# Fitting a nanobody to the PGDYG protein

The site on the PGDYG protein posed a problem of mixed chemistry. Aliphatic and aromatic side chains lay among acidic and basic ones, and stretches of backbone offered hydrogen bonds. A binder had to cover the nonpolar surface without leaving polar groups stranded.

Target sequence: MNYKVEVKCQAVQFDGNLVNMPNWFLDRFAVAKQNNEWLLFDDDNGESVIQLGDYVVLYPDDGLEIVPADVFATRFTAYA

Starting nanobody (VHH), 118 residues: EVQLQESGGGLVQAGGSLRLSCAASGSITNILQTGWYRQAPGKQREVVAVIKSNGRTFYVDSVKGRFTISRDNAKNTVYLQMNSLKPEDTAVYYCNVGYLDDTYLEEWGKGTLVTVSS

Predicted starting complex, target first:
Amino acid sequence: MNYKVEVKCQAVQFDGNLVNMPNWFLDRFAVAKQNNEWLLFDDDNGESVIQLGDYVVLYPDDGLEIVPADVFATRFTAYA
Amino acid sequence: EVQLQESGGGLVQAGGSLRLSCAASGSITNILQTGWYRQAPGKQREVVAVIKSNGRTFYVDSVKGRFTISRDNAKNTVYLQMNSLKPEDTAVYYCNVGYLDDTYLEEWGKGTLVTVSS
Repeated sequence: MNYKVEVKCQAVQFDGNLVNMPNWFLDRFAVAKQNNEWLLFDDDNGESVIQLGDYVVLYPDDGLEIVPADVFATRFTAYA
Repeated sequence: EVQLQESGGGLVQAGGSLRLSCAASGSITNILQTGWYRQAPGKQREVVAVIKSNGRTFYVDSVKGRFTISRDNAKNTVYLQMNSLKPEDTAVYYCNVGYLDDTYLEEWGKGTLVTVSS
């Protein structure tokens, strides 16, 4: 049996500037810059490497995905 | 601008404890997060722990359960309580901050040396 479901999520493109991040990002994550890398901290997962231009995607079940910009453009569609 | 002063380092035996202090003064109202970093001899500086202005804390795996980051808002001071210290924790420890209009300061202080002997 083949099934599909539409999943709505929140996403923001990471640009290295905290002022540009929405409250849901700032409330949940911390970022650090070390050795020309950016690290994203999440309570449950520790640190992940994130690149400028990546999208941080938050799903309704609090699932986190870090998605390169070109992949984001092909997988995600904005909605009203 | 903000001024940061690290203190509390020293020589301690393995299994011992130390508490580091990061005192902040100046333009502190825009600070979103404060981080502790360390640099061991011959290694690159690495993040150890972060505390957000909302009080949430984050740790690298190598220090989880042994180190605790905390903040005293009355003193504008962030602490790093280091327990169960190991020789591999030997490093110069630095604090740094993230701002609303800038993610982190580019300048680093002198830090505070922690030496853990076996």

All structures were computed, and each rise or fall in binding was a model's judgment of the predicted interface rather than a measurement. Numbering ran sequentially along each chain, with no antibody scheme. Every change was made in the binder, and each candidate was compared with its parent, the best design up to that point.

## The CDR loops along the target backbone

The first candidate was Asn54Trp/Leu100Arg. In CDR2, Asn54 had hydrogen-bonded to the backbone of target Asp27, while in CDR3, Leu100 had paired backbone to backbone with target Val19. Predicted binding was weaker, and the parent stayed. The complex could not be placed reliably, so neither change could be singled out.

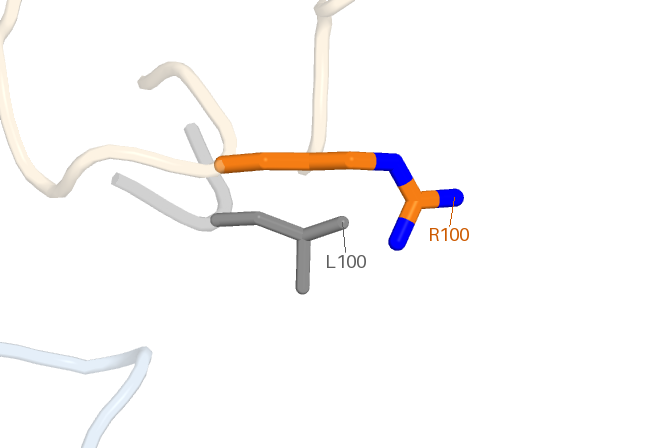
Leu100Arg, with no target residue near enough to draw; close-ups show the old side chain in gray, the new in orange and target residues in blue. These views use one predicted model apiece and draw its polar contacts as dashes; a bond that most other predictions lack is treated as absent in the text.

Leu32Tyr/Tyr104Glu altered CDR1 and CDR3. Leu32 had rested on target Leu18, and Tyr104 had touched target Ala32 and hydrogen-bonded to the Val31 backbone. Computed binding went up, making this the parent. Tyr32 covered target Leu18 and Leu26 and hydrogen-bonded to the latter's backbone, whereas Glu104 only grazed target Lys33. Tyrosine's longer reach and hydroxyl seemed the likelier source of the gain.

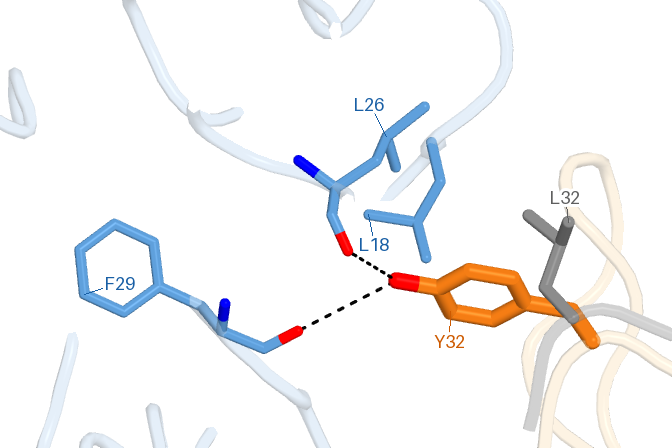
Leu32Tyr with target Leu18, Leu26 and Phe29.

## CDR2 beside the target's aspartates

In Arg56Glu/Leu100Tyr, the outgoing arginine had a salt bridge to target Asp43, a hydrogen bond to the Asp27 backbone and contact with Arg28. Leu100 had lain against target Leu18, Val19 and Leu26. The candidate was predicted to bind worse and was dropped. Glu56 brought like charge near Asp43, and Tyr100 kept only a backbone bond to Val19. Either could have outweighed a new salt bridge from binder Glu104 to target Lys33.

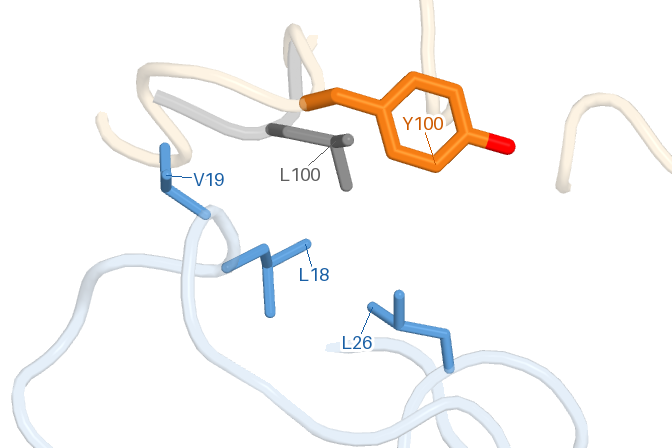
Leu100Tyr with target Leu18, Val19 and Leu26.

Arg56Tyr/Phe58Asp replaced the same arginine along with Phe58, which had covered target Ala30, Phe41 and Asp42. Computed binding fell sharply, and the parent stood. No trustworthy pose emerged, though a carboxylate would plausibly suit this partly nonpolar, partly acidic patch poorly.

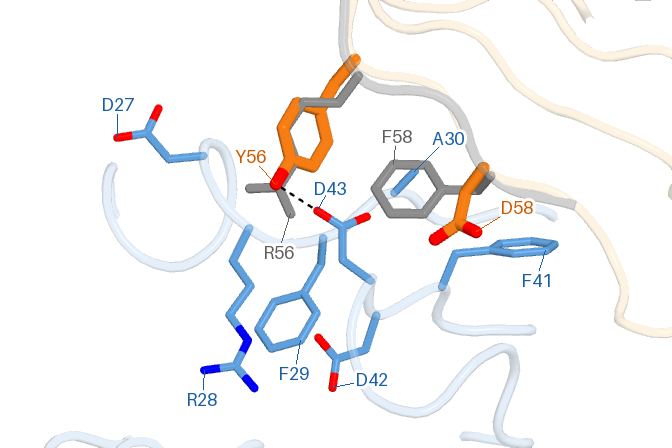
Arg56Tyr and Phe58Asp with target Asp27 to Ala30 and Phe41 to Asp43.

Arg56Asp/Thr57Tyr again removed the arginine, together with a threonine that had brushed target Asp43. Predicted binding was about the same, so neither change was kept. Asp56 scarcely reached target Asp27, and Tyr57 stayed marginal, suggesting that the arginine's salt bridge was dispensable.

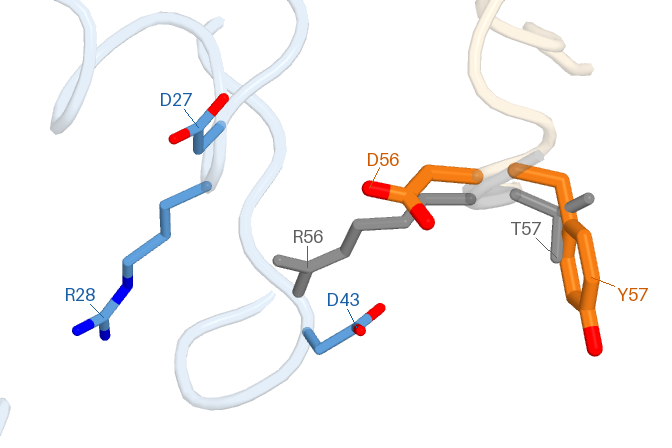
Arg56Asp and Thr57Tyr with target Asp27, Arg28 and Asp43.

Arg56Met/Asp101Glu paired another replacement of that arginine with one of Asp101, which had skirted target Asn17 and Val19. This candidate was predicted to bind better and became the parent. Met56 lay against target Asp27 and Arg28, while Glu101 remained peripheral. A neutral chain may have suited this mix of charges, but the contacts did not clearly explain the gain, since binder Tyr32 and Leu100 also lost hydrogen bonds.

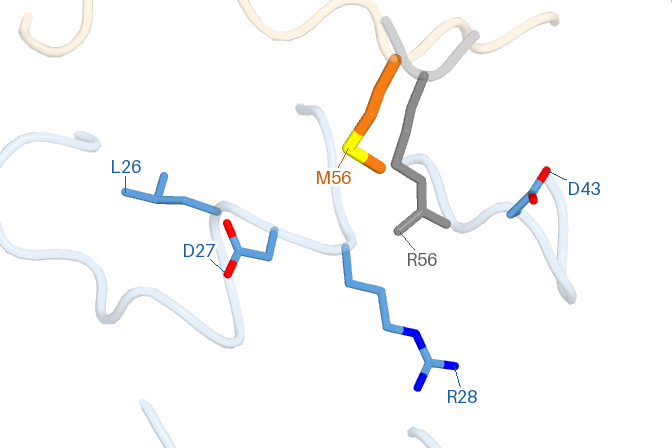
Arg56Met with target Leu26, Asp27, Arg28 and Asp43.

## The target's strands and the surface around Leu18

Tyr32Met/Phe58Lys/Leu100Tyr changed all three loops. Tyr32 had touched target Leu18, Phe58 had covered Phe29, Ala30, Phe41 and Asp42, and Leu100 had met Leu18 and Val19. Predicted binding was much weaker, and the candidate was discarded. Met32 still touched Leu18, and Lys58 gained a salt bridge to target Asp43 and a bond to the Arg28 backbone, but Tyr100 made only slight contact. The new polar links apparently could not repay the lost packing.

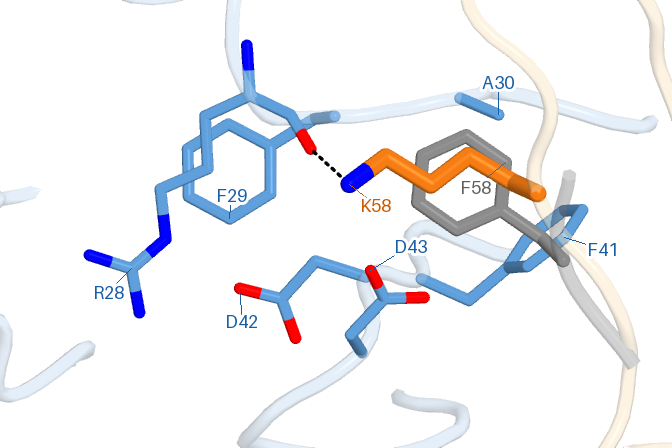
Phe58Lys with target Arg28 to Ala30 and Phe41 to Asp43.

Val50Ile/Thr103Ile followed. Val50 had fallen just short of target Ala30, Ala32 and Phe41, and Thr103 had leaned on target Trp38. Computed binding rose, and both changes were carried forward. Ile50 now settled against Ala30 and Phe41, while Ile103 reached target Leu18, Val31, Ala32, Lys33 and Trp38. Both probably filled nonpolar space that the smaller residues had left open.

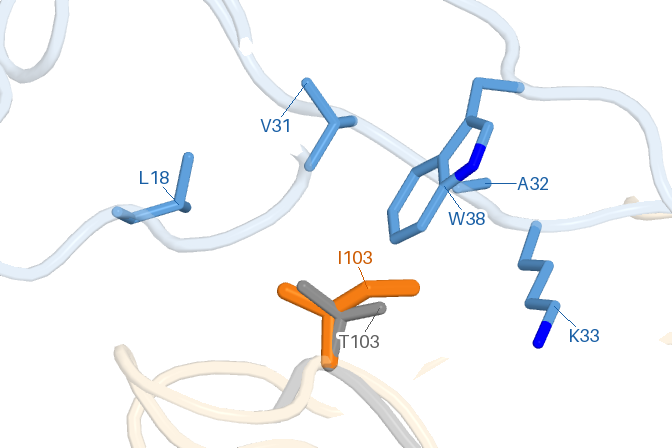
Thr103Ile with target Leu18, Val31, Ala32, Lys33 and Trp38.

Leu100Phe/Ile103Gly exchanged that broadly engaged isoleucine and the leucine beside target Leu18 and Val19. The candidate was predicted to bind far worse and was set aside. Phe100 made just a backbone bond to Val19, and Gly103 hardly met target Gly16 or Trp38. Emptying the space at 103 was the likely cost.

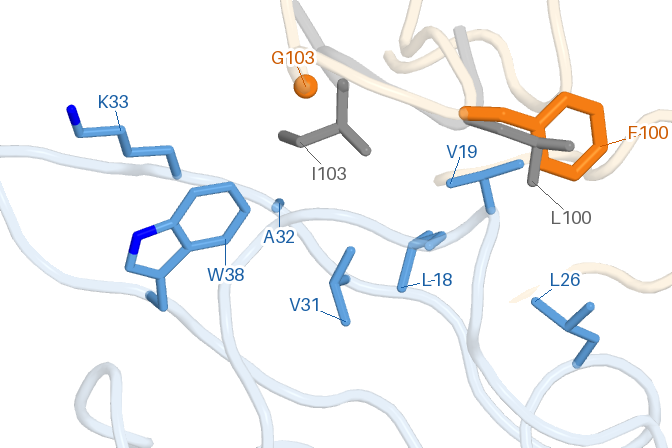
Leu100Phe and Ile103Gly with target Leu18, Val19, Leu26, Val31 to Lys33 and Trp38.

In Met56Leu/Glu101Gly/Glu104Phe, Met56 had contacted target Asp27 and Arg28, Glu101 had grazed Asn17 and Val19, and Glu104 had lain along Lys33. Computed binding went down, leaving the parent in place. Leu56 made looser contact, Gly101 stayed peripheral, and Phe104 still met Lys33, which binder Ile103 no longer did. The contacts gave no clear cause, though glycine may have made CDR3 too flexible.

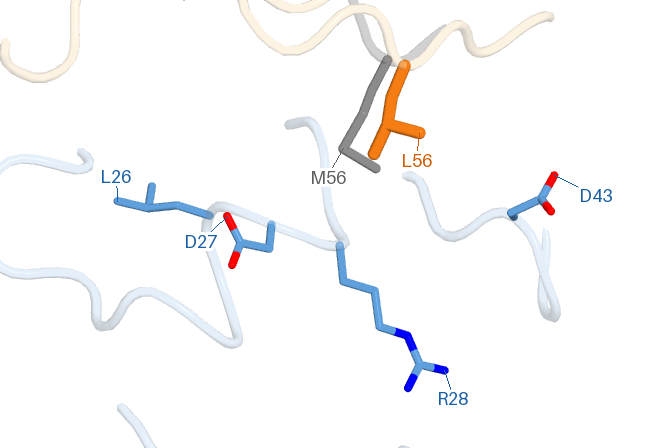
Met56Leu with target Leu26, Asp27, Arg28 and Asp43.

Ile50Thr/Ile103His put polar residues in place of the isoleucines facing target Ala30 and Phe41 and the Leu18–Trp38 patch. Predicted binding was far weaker, and the parent was retained. The pose was too uncertain to read, but burying polar groups against these surfaces would be expected to cost energy.

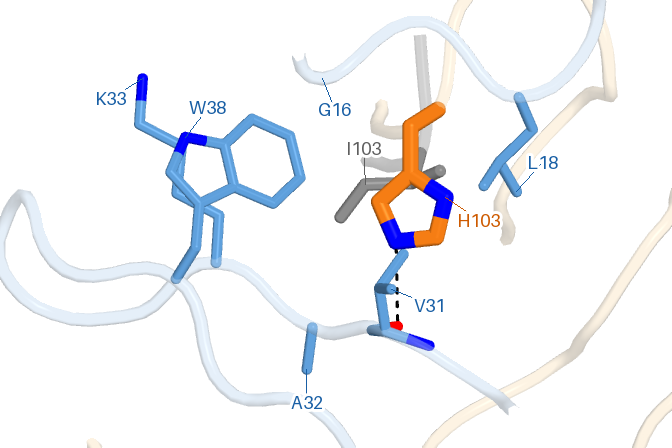
Ile103His with target Gly16, Leu18, Val31 to Lys33 and Trp38.

Tyr59Leu/Ile103Val trimmed the same CDR3 isoleucine and replaced a tyrosine on the fringe of target Phe41 and Glu47. Computed binding held roughly level, and the parent was unchanged. Leu59 remained marginal, while Val103 kept target Leu18, Lys33 and Trp38. A smaller branched hydrocarbon apparently preserved the contacts that mattered.

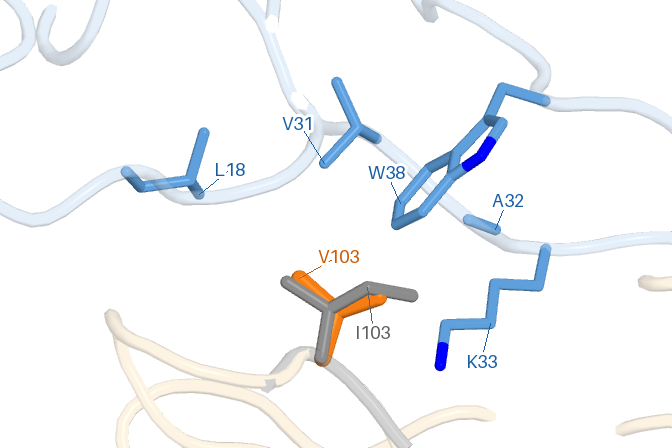
Ile103Val with target Leu18, Val31 to Lys33 and Trp38.

With Tyr32Leu/Ile50Gln, the old residues had rested on target Leu18 and on Ala30 and Phe41, respectively. The candidate was predicted to bind worse and went no further. Leu32 only brushed Leu18, and Gln50 traded its packing for a hydrogen bond to the target's Val31 backbone, probably a poor exchange on a nonpolar surface.

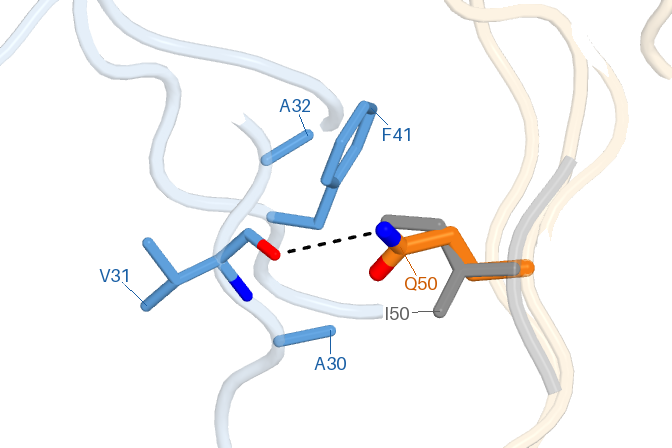
Ile50Gln with target Ala30, Val31, Ala32 and Phe41.

## CDR3 and CDR2 around the target's helix

Met56Leu/Leu100Phe/Glu104Phe replaced residues that had touched target Asp27 and Arg28, Leu18 and Val19, and Lys33, respectively. Predicted binding was stronger, and this became the parent. Leu56 made little contact, but Phe100 reached target Leu26 while keeping the backbone bond to Leu18, and Phe104 met Lys33 and Trp38. Binder Tyr32 gained hydrogen bonds to the target's Leu26 and Phe29 backbone.

The other two changes had fared worse alongside Glu101Gly, suggesting that Phe100, keeping Glu101, or both made the difference. Phe100 had itself failed beside Gly103, so any benefit seemed to depend on its neighbors.

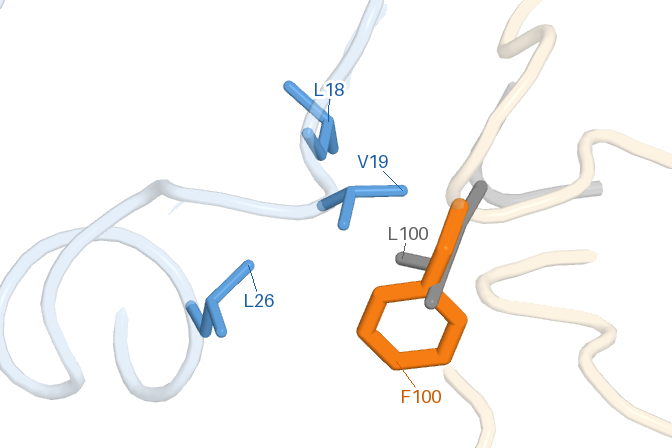
Leu100Phe with target Leu18, Val19 and Leu26.

In Lys52Arg/Phe58His, Lys52 had hydrogen-bonded to the backbone of target Leu26 and Phe29, and Phe58 had covered Ala30 and Phe41 through Asp43. Computed binding dropped steeply, and neither change survived. Arg52 kept those bonds and His58 added one to Asp43, so local contacts explained little. Elsewhere, binder Tyr37 and Val47 left target Ala32, hinting at a shifted fit.

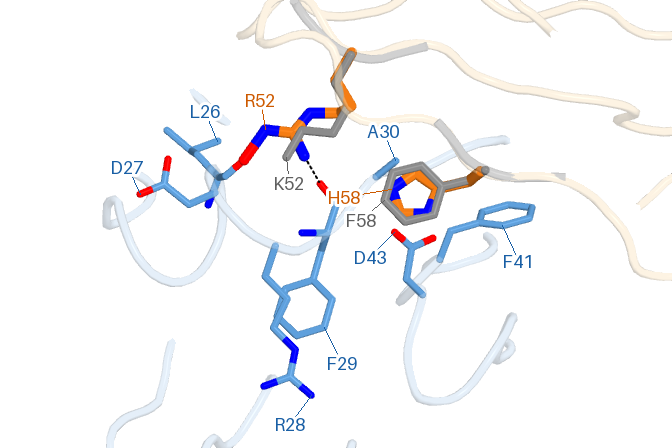
Lys52Arg and Phe58His with target Leu26 to Ala30, Phe41 and Asp43.

Glu101Gly/Ile103Tyr changed a glutamate that had skimmed target Gly16, Asn17 and Val19 and an isoleucine seated among Gly16, Leu18, Val31 and Trp38. The candidate was predicted to bind much worse and was rejected. Gly101 stayed marginal, Tyr103 found no stable contact, and binder Phe100 lost its backbone bond to Leu18. The tyrosine was probably too bulky, though the glycine may have contributed.

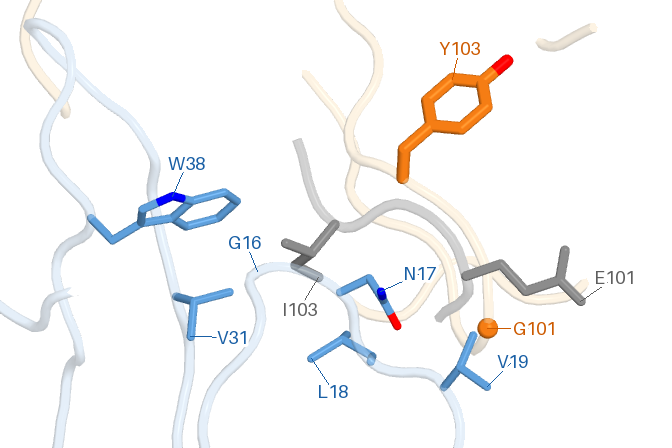
Glu101Gly and Ile103Tyr with target Gly16 to Val19, Val31 and Trp38.

Leu56Lys/Phe100Ser/Phe104Val replaced the leucine near target Asp27 and Arg28 and the rings against Leu26 and against Lys33 and Trp38. Predicted binding weakened greatly, so the parent remained. Lys56 hydrogen-bonded to the Asp27 backbone, Ser100 met target Leu18 and Val19 but not Leu26, and Val104 scarcely reached Lys33. Lost aromatic coverage was a plausible cause.

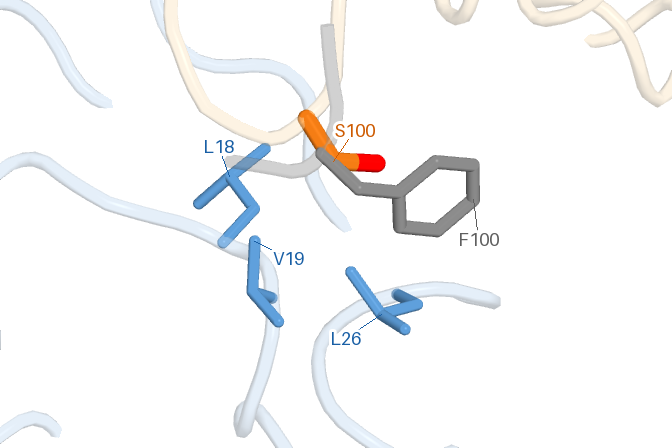
Phe100Ser with target Leu18, Val19 and Leu26.

Leu56Gln/Phe100Leu changed the same loosely engaged leucine and the ring on target Leu26. Computed binding went far down, and the candidate was dropped. Gln56 bonded to the target's Asp27 backbone, and Leu100 lay against Leu18 and Val19. Binder Tyr32 lost its hold on target Leu26 and Phe29, suggesting that Phe100 had helped seat it.

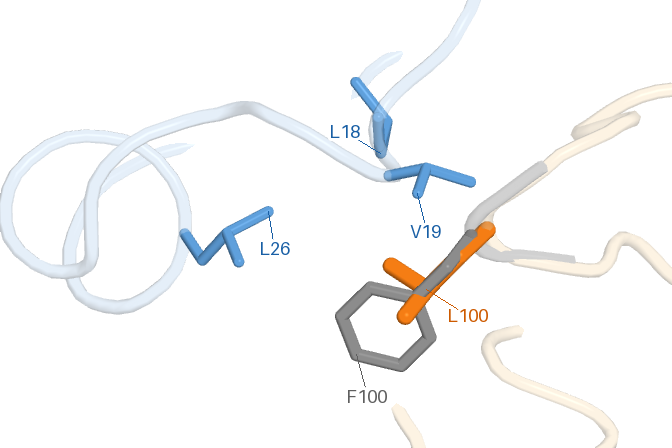
Phe100Leu with target Leu18, Val19 and Leu26.

In Ile50Val/Tyr59Asn/Phe100Leu, Ile50 had pressed against target Ala30 and Phe41, Tyr59 had grazed Phe41, and Phe100 had covered Leu26. Predicted binding was much weaker, and the parent was kept. Val50 and Asn59 made only slight contact, Leu100 returned to target Leu18 and Val19, and binder Tyr32 lost the same contacts again. The repetition supported a link between positions 100 and 32, although Phe100Leu was never tried alone.

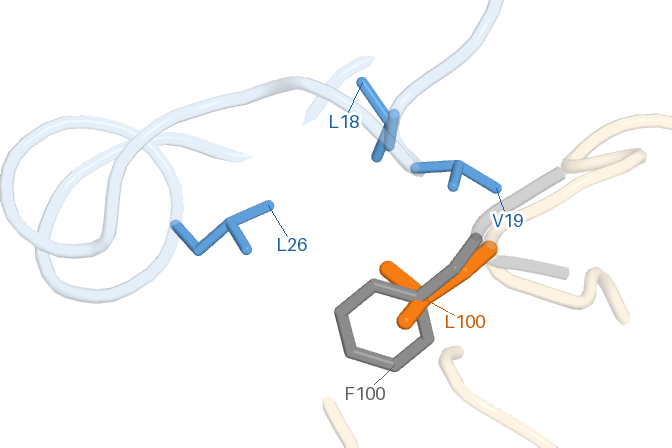
Phe100Leu with target Leu18, Val19 and Leu26.

## The interface as a whole

The best design was the Met56Leu/Leu100Phe/Glu104Phe candidate. Relative to the start, it carried Leu32Tyr/Val50Ile/Arg56Leu/Leu100Phe/Asp101Glu/Thr103Ile/Tyr104Phe. It was predicted to bind far better, and its interface was modelled with confidence.

Final sequence: EVQLQESGGGLVQAGGSLRLSCAASGSITNIYQTGWYRQAPGKQREVVAIIKSNGLTFYVDSVKGRFTISRDNAKNTVYLQMNSLKPEDTAVYYCNVGYFEDIFLEEWGKGTLVTVSS

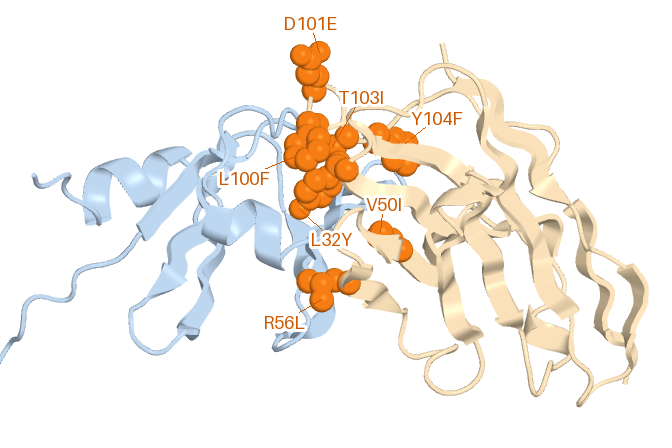
The final complex, with the target in pale blue, the binder in pale orange and side chains that differ from the start as orange spheres.

The predictions favored nonpolar coverage anchored by hydrogen bonds to the target's backbone. Binder Tyr32 and Phe100 shared target Leu26, Ile50 and Phe58 covered Ala30 and Phe41, and Phe104 lay against Lys33 and Trp38. Position 103 suited a branched aliphatic residue, isoleucine or valine, between target Leu18 and Trp38. Binder Gln33, Tyr32, Lys52 and Asn54 supplied backbone hydrogen bonds, framework Tyr37, Val47 and Val60 extended the packing, and Glu106 paired with target Lys33. Position 56 needed no salt bridge and accepted methionine or leucine.

With the caveat that changes always came in groups, the predictions argued against polar residues at 50 and 58, glycine or rings at 103, glycine at 101, and giving up Phe100 once its neighbors were in place. A new hydrogen bond or salt bridge was not predicted to make up for lost nonpolar packing.